Substitutions in a minibinder against a pyrophosphokinase

The target is 2-amino-4-hydroxy-6-hydroxymethyldihydropteridine pyrophosphokinase from Anaeromyxobacter.

Target sequence: MRAYVGVGSNLGDRWANLALAARVLRASPRLAVLRASHVFDTPPMGPPQPRYLNAVLELEAGLTPEALHAVLASAERAAGRRRGLRWGPRTLDLDLLVQGDRVVRTPALTVPHPGIAARRFVLEPFAELAPDLVVPGLGRTVAALLARAPGAPLVVAGLYPL

Starting binder sequence: MSERLAQSIKEYAGPDLTDAQKEEKFKEIFGVEGEISLETYRNGYYRLNQVILESEEVDPEIWIMWEAVKFAVKDEEAEAQ

Predicted starting complex, target first:
Amino acid sequence: MRAYVGVGSNLGDRWANLALAARVLRASPRLAVLRASHVFDTPPMGPPQPRYLNAVLELEAGLTPEALHAVLASAERAAGRRRGLRWGPRTLDLDLLVQGDRVVRTPALTVPHPGIAARRFVLEPFAELAPDLVVPGLGRTVAALLARAPGAPLVVAGLYPL
Amino acid sequence: MSERLAQSIKEYAGPDLTDAQKEEKFKEIFGVEGEISLETYRNGYYRLNQVILESEEVDPEIWIMWEAVKFAVKDEEAEAQ
């Protein structure tokens, strides 16, 4: 089942963190990393903090959404956490965007990701991989959502370090 | 979402708040009477997700709160390991 994962990093060696994410996911049973978007350099929201690198990964996943979410959490832990930075910058943030046509709405997990419809730093990299994908529950393609998203086109930072 | 909630959210995102101050504001915003736990943060996250999914436009302040609560959930999940 095709799954799409949003990737973000704004703490530590951001490029190394993106590379680590791909390595952990590739090493995981029942996952394959198929493709990655370009990496974009994006401003943070909220309090002053470092800029993000953002991208999207396309996976083949033989897992439930809940099990995939747990694997993503493992990859985040592998990148480490900086103590005293709760509520702030992240070495690695991995969010399950879409997994096939699955719809999950629980306190632990929301799929499709609630930010897809409005977040250009999600939509632009996502549209590089799957512009014609109809997001379950929204009835619009990724490309159509991107056309409506606020903000200017993102700044490309480079290729994803697979 | 009410004007009072929007104002509380702006204060929540303030640069000088400690983790304890953010937790107290979370309690105020979401009506939490006891101690904050993973389940408490997950319930706040769930409510915010519903607001976002049901809205055609979402104010930037809601996105700031949403992301803060998302990270609180992730931090609590990691500590529960």
């Amino acid at each position: 089942m095709r799954a799409y994962v949003g990737v973000g990093s704004n703490l530590g060696d951001r490029w190394a963190n993106l590379a680590l994410a791909a390595r952990v996911l590739r090493a995981s049973p029942r996952l394959a990393v198929l493709r990655a978007s370009h990496v974009f350099d994006t401003p943070p929201m909220g309090p002053p903090q470092p800029r993000y690198l953002n991208a999207v990964l396309e996976l083949e996943a033989g897992l439930t959404p809940e099990a995939l979410h747990a694997v993503l959490a493992s990859a985040e832990r592998a990148a480490g956490r900086r103590r005293g930075l709760r509520w702030g910058p992240r070495t690695l943030d991995l969010d399950l965007l879409v997994q096939g046509d699955r719809v999950v709405r629980t306190p632990a997990l929301t799929v499709p990701h609630p930010g897809i419809a409005a977040r250009r730093f999600v939509l632009e990299p996502f549209a590089e991989l799957a512009p014609d994908l109809v997001v379950p529950g929204l009835g619009r393609t990724v490309a159509a959502l991107l056309a409506r998203a606020p903000g200017a086109p993102l700044v490309v930072a480079g290729l994803y370090p697979l | 979402m009410s004007e009072r909630l929007a104002q509380s959210i702006k204060e929540y995102a303030g640069p000088d708040l400690t983790d304890a101050q953010k937790e107290e504001k979370f309690k105020e915003i979401f009506g939490v009477e006891g101690e904050i736990s993973l389940e408490t943060y997950r319930n706040g996250y769930y409510r915010l997700n519903q607001v976002i999914l049901e809205s055609e436009e979402v104010d930037p302040e809601i996105w700031i709160m949403w992301e803060a609560v998302k990270f609180a959930v992730k931090d609590e999940e990691a500590e529960a390991q």

Every structure and every effect on binding described here is a computed prediction rather than a measurement.

1. Problem: Binder Y46, in helix 3, rests on target T106 and P107. Determine whether the Y46->F mutant retains, exceeds or falls short of the starting design's predicted binding. Solution: It exceeds it and becomes the incumbent. F46 keeps both contacts and adds target R105. Without its hydroxyl, the ring probably settles more easily against this patch.

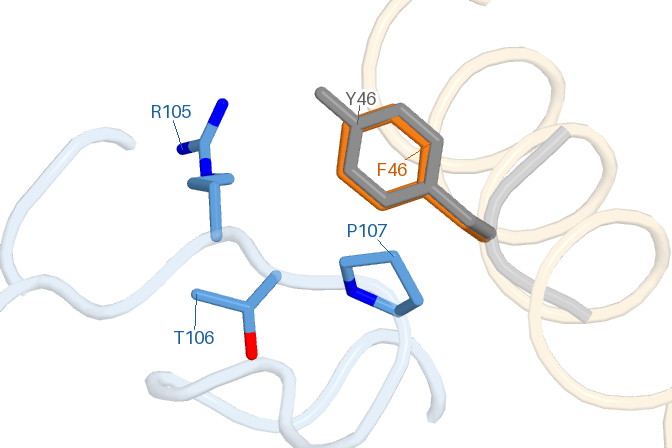
Y46->F beside target R105, T106 and P107, with the old side chain gray, the new one orange and target residues blue. In every panel, a dashed line is a polar contact in that particular model; the text follows the consensus of the predictions, so the two can differ.

2. Problem: Binder P60, in helix 4, makes no lasting contact with the target. Gain, loss or no change in predicted binding from P60->E? Solution: A large loss, so the incumbent stays. The mutant cannot be placed reliably on the target. Contacts do not explain this, though proline may help shape the start of helix 4.

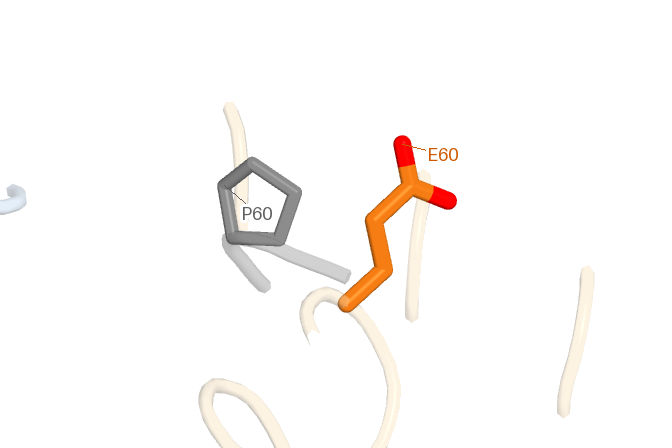
P60->E laid onto the incumbent's pose, with no target residue near enough to draw.

3. Problem: Binder L53, in helix 3, lies against target R105 and P114. Is the binder predicted to bind better with L53->K? Solution: No, far worse, and the substitution is dropped. No dependable binding arrangement emerges. Lysine likely spoils a nonpolar contact with the proline while bringing positive charge near the arginine.

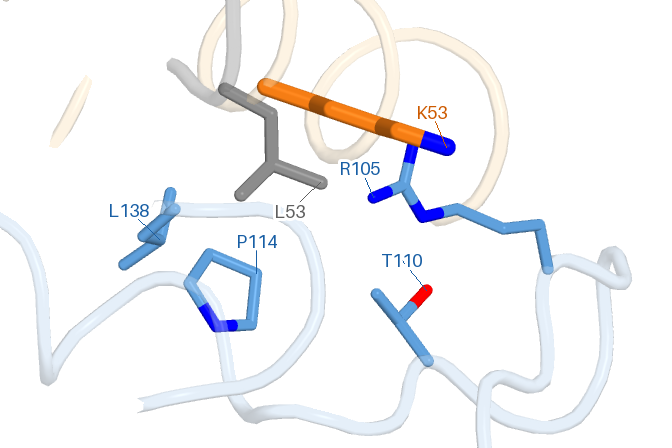
L53->K laid onto the incumbent's pose, near target R105, T110, P114 and L138.

4. Problem: Binder Y41, in helix 3, touches W87 on a target loop. Following Y41->L, how does predicted binding compare with the incumbent's? Solution: It is comparable, and Y41 stays. Leucine still meets W87, and binder D19 and F26 gain contact with it. In this setting, a smaller nonpolar side chain apparently suffices.

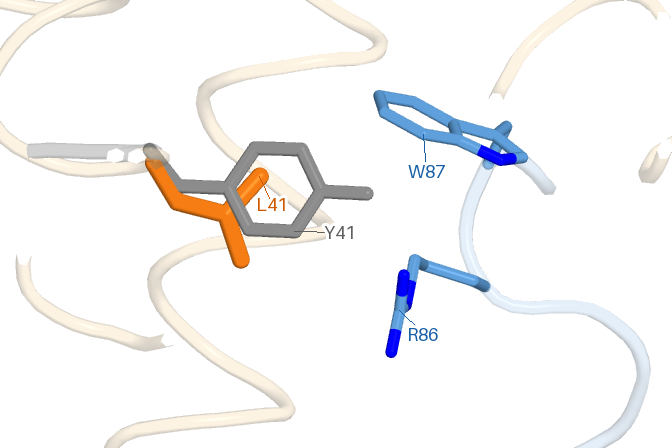
Y41->L near target R86 and W87.

5. Problem: Binder Y12, in helix 1, has no consistent target contact. Determine whether Y12->F retains, exceeds or falls short of the incumbent's predicted binding. Solution: It exceeds it and is carried forward. F12 and binder D19 gain contact with target W87, while binder F46 loses target R105 and binder A78 loses target R81. The less polar ring probably makes a better neighbor for the tryptophan.

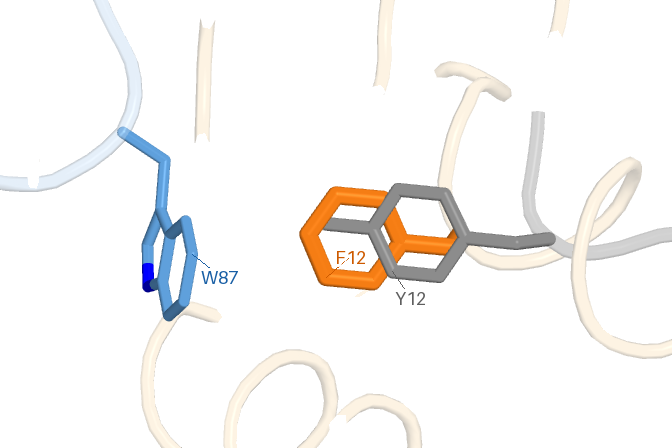
Y12->F beside target W87.

6. Problem: Binder E67, in helix 4, forms a salt bridge with target R119 but sits near the like charge of target D93. Gain, loss or no change in predicted binding from E67->Q? Solution: A gain, giving a new incumbent. Q67 rests on target M45. Binder F46 regains target R105 and binder N49 packs against target T110, while binder E23 leaves target W87. Relief from repulsion seems to outweigh the lost salt bridge.

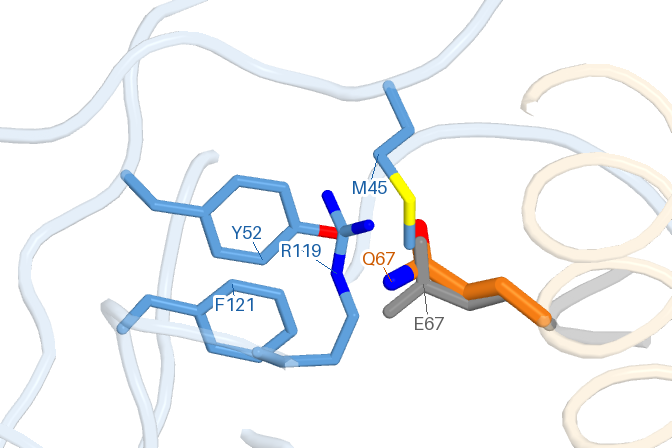
E67->Q among target M45, Y52, R119 and F121.

7. Problem: Binder F46 contacts target R105, T106 and P107. Is the binder predicted to bind better with F46->Y? Solution: No, worse, so F46 stays. Tyrosine loses R105, and the packing of binder N49 and W63 against target T110 and P114, respectively, also goes. This agrees with mutant 1 and suggests that the hydroxyl fits poorly here.

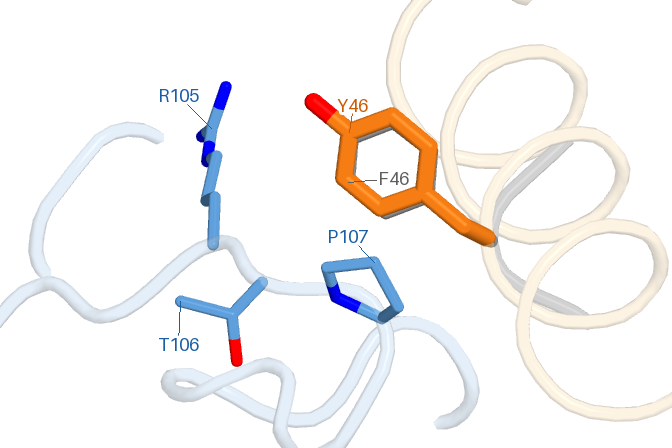
F46->Y beside target R105, T106 and P107.

8. Problem: Binder F71, in helix 4, lies against target R90 and D93. Following F71->Y, how does predicted binding compare with the incumbent's? Solution: It is comparable, and F71 stays. Tyrosine keeps both contacts and adds a hydrogen bond to target Y52. That bond may only repay the cost of taking the hydroxyl out of water.

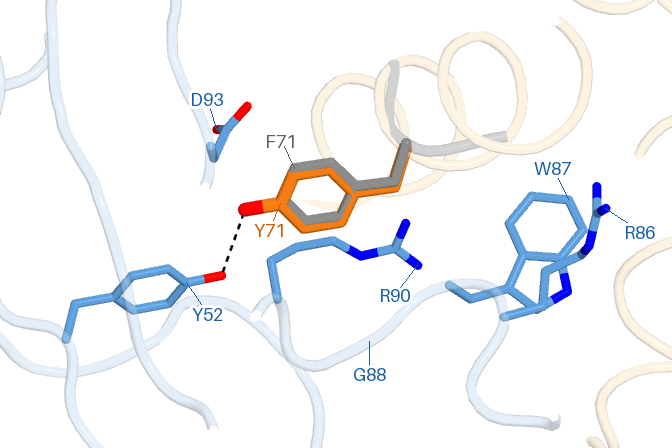
F71->Y near target Y52, R90 and D93.

9. Problem: Binder F71 again starts against target R90 and D93. Determine whether F71->W retains, exceeds or falls short of the incumbent's predicted binding. Solution: It falls far short and is discarded. Tryptophan adds target E76 and L92, and a few other contacts form, but binder F46, N49 and E56 lose contacts with target R105, T110 and R148, respectively. The larger ring probably shifts the binder at the expense of the interface's other end.

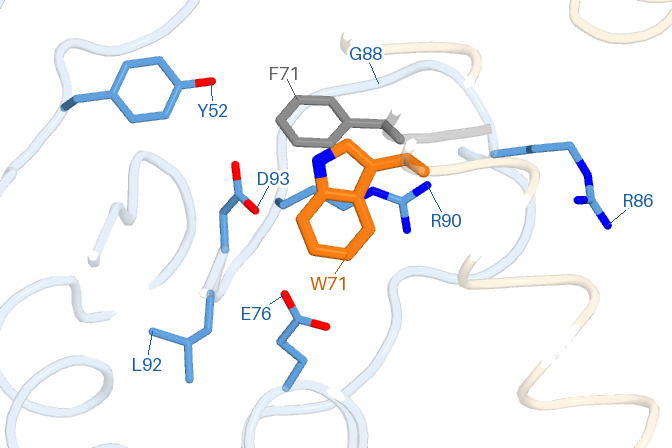
F71->W among target Y52, E76, R90, L92 and D93.

10. Problem: Binder A78, late in helix 4, only grazes target R81. Gain, loss or no change in predicted binding from A78->Y? Solution: Essentially no change, and A78 stays. Tyrosine reaches target R77 and R81, but contact with flexible arginines at the rim probably adds little.

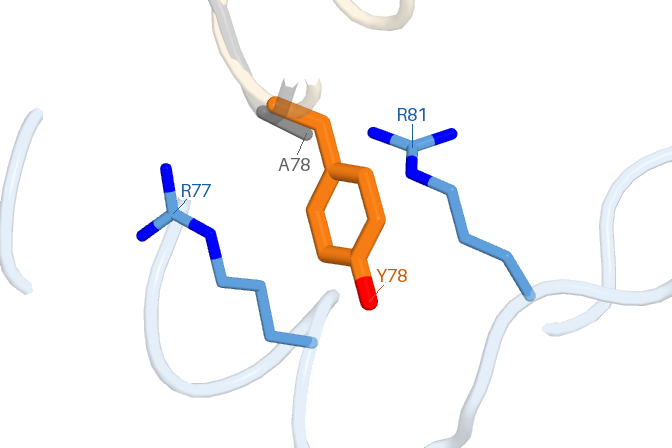
A78->Y beside target R77 and R81.

11. Problem: Binder K74, in helix 4, forms salt bridges with target E76, D93 and D95 and a hydrogen bond to the backbone of target L94. Is the binder predicted to bind better with K74->E? Solution: No, far worse, so K74 stays. Glutamate faces three like charges, which likely turns attraction into repulsion. Binder K70 also stops packing against target D95, and binder E56 loses its salt bridge to target R148.

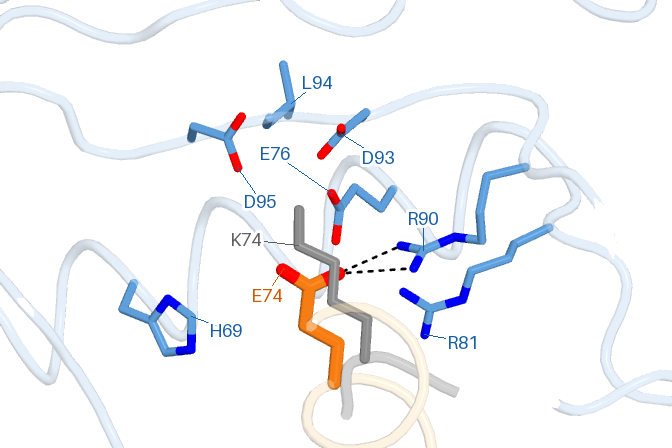
K74->E near target E76, D93, L94 and D95.

12. Problem: Binder E56, in the loop between helices 3 and 4, forms a salt bridge with target R148. Following E56->Y, how does predicted binding compare with the incumbent's? Solution: It is far worse, and E56 stays. The model finds no convincing placement for the mutant. Losing the charge pair may contribute, although a bulky ring could also disturb the loop.

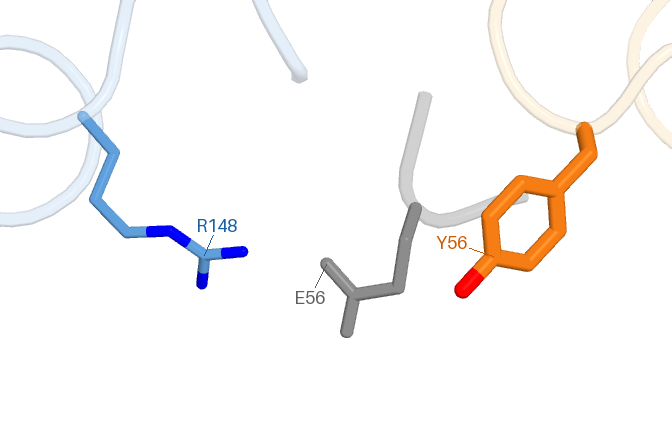
E56->Y laid onto the incumbent's pose, beside target R148.

13. Problem: Binder K22, in helix 2, lies against target W87. Determine whether K22->D retains, exceeds or falls short of the incumbent's predicted binding. Solution: It falls far short and is set aside. D22 makes no lasting target contact, and W87 trades binder D19 and Y41 for binder I64 and M65. Binder K74 comes near the like charge of target R81, and binder E56 loses target R148. Lysine's long, positively charged side chain probably holds the tryptophan in a way that short, acidic aspartate cannot.

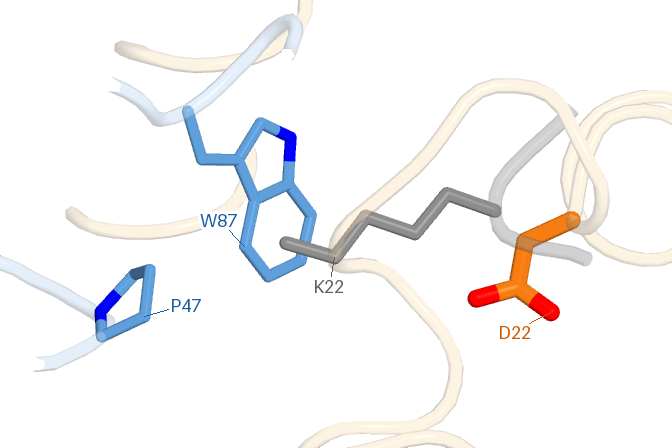
K22->D near target P47 and W87.

14. Problem: Binder Y41 touches target W87 in an incumbent that has acquired F12 and Q67 since mutant 4. Gain, loss or no change in predicted binding from Y41->L? Solution: A loss, so Y41 stays. Leucine still meets W87, and binder D19 and E23 gain contacts on that loop, but binder F46, N49 and E56 lose contacts with target R105, T110 and R148. The smaller side chain may let the binder tilt toward the loop. A substitution that is neutral in one background can be costly in another.

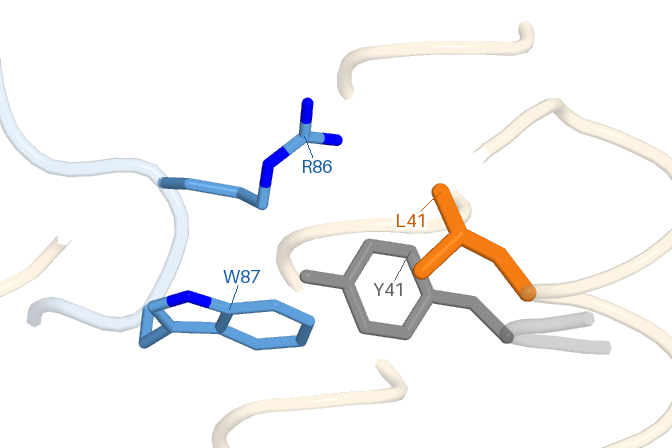
Y41->L near target R86 and W87.

15. Problem: Binder E76, in helix 4, packs against target R86 and forms a salt bridge with it. Is the binder predicted to bind better with E76->D? Solution: No, about the same, and the incumbent stands. Aspartate loses the packing but keeps the salt bridge, suggesting that the extra length matters little.

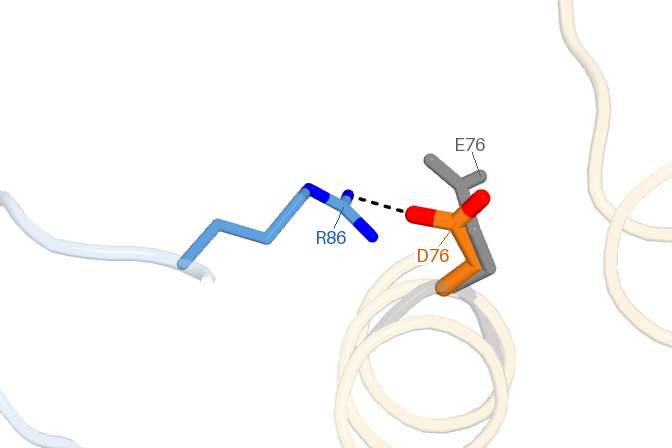
Binder E76->D beside target R86.

16. Problem: Binder E79, late in helix 4, forms salt bridges with target R81 and R86. Following E79->M, how does predicted binding compare with the incumbent's? Solution: It is comparable, and E79 stays. Methionine makes no consistent target contact. The lost bridges may be dispensable because binder D75 and E76 pair with the same arginines.

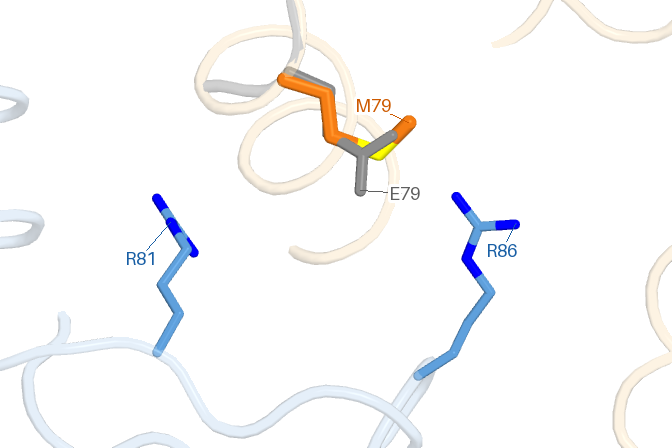
E79->M near target R81 and R86.

17. Problem: Binder T40, in helix 3, has no lasting target contact. Determine whether T40->V retains, exceeds or falls short of the incumbent's predicted binding. Solution: It retains it, and T40 stays. Valine is similar in size and likewise stays clear of the target, so the interface is probably indifferent to the change.

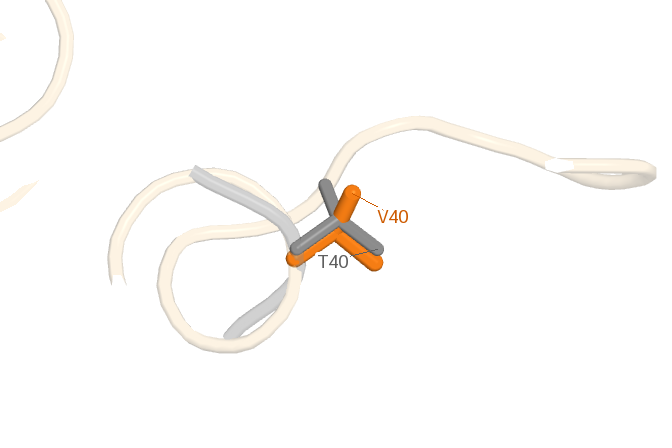
T40->V, with no target residue near enough to draw.

The best design carries Y12->F, Y46->F and E67->Q. Its modelled interface is confident, and it is predicted to bind far better than the starting design.

Final binder sequence: MSERLAQSIKEFAGPDLTDAQKEEKFKEIFGVEGEISLETYRNGYFRLNQVILESEEVDPEIWIMWQAVKFAVKDEEAEAQ

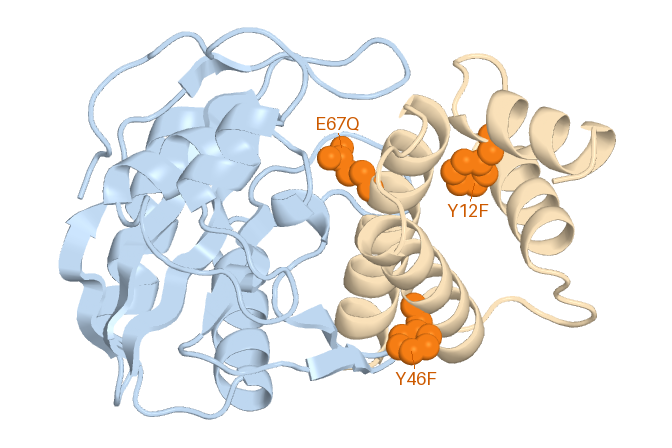
The final complex, with the target pale blue, the binder pale orange and side chains that differ from the start as orange spheres.

The predictions favor a binder that surrounds target W87 with rings and long side chains: F12, K22 and Y41. Along the target stretch from R105 to P114, they favor nonpolar packing from binder F46 and L53. Binder N49, I52, W63 and W66 also contact this region, though they are untested. At the acidic patch of target E76, D93 and D95, they favor a positive charge at binder position 74, joined by the untested K70, with neutral glutamine at 67 and phenylalanine or tyrosine at 71. They also favor keeping binder P60, and binder E56 opposite target R148.

The changes to avoid, according to the predictions, are hydroxyl-bearing rings at binder positions 12, 46 and 56, acids at 22, 60, 67 and 74, lysine at 53, tryptophan at 71 and, in the final background, leucine at 41. The substitutions tried at 40, 76, 78 and 79 make little predicted difference.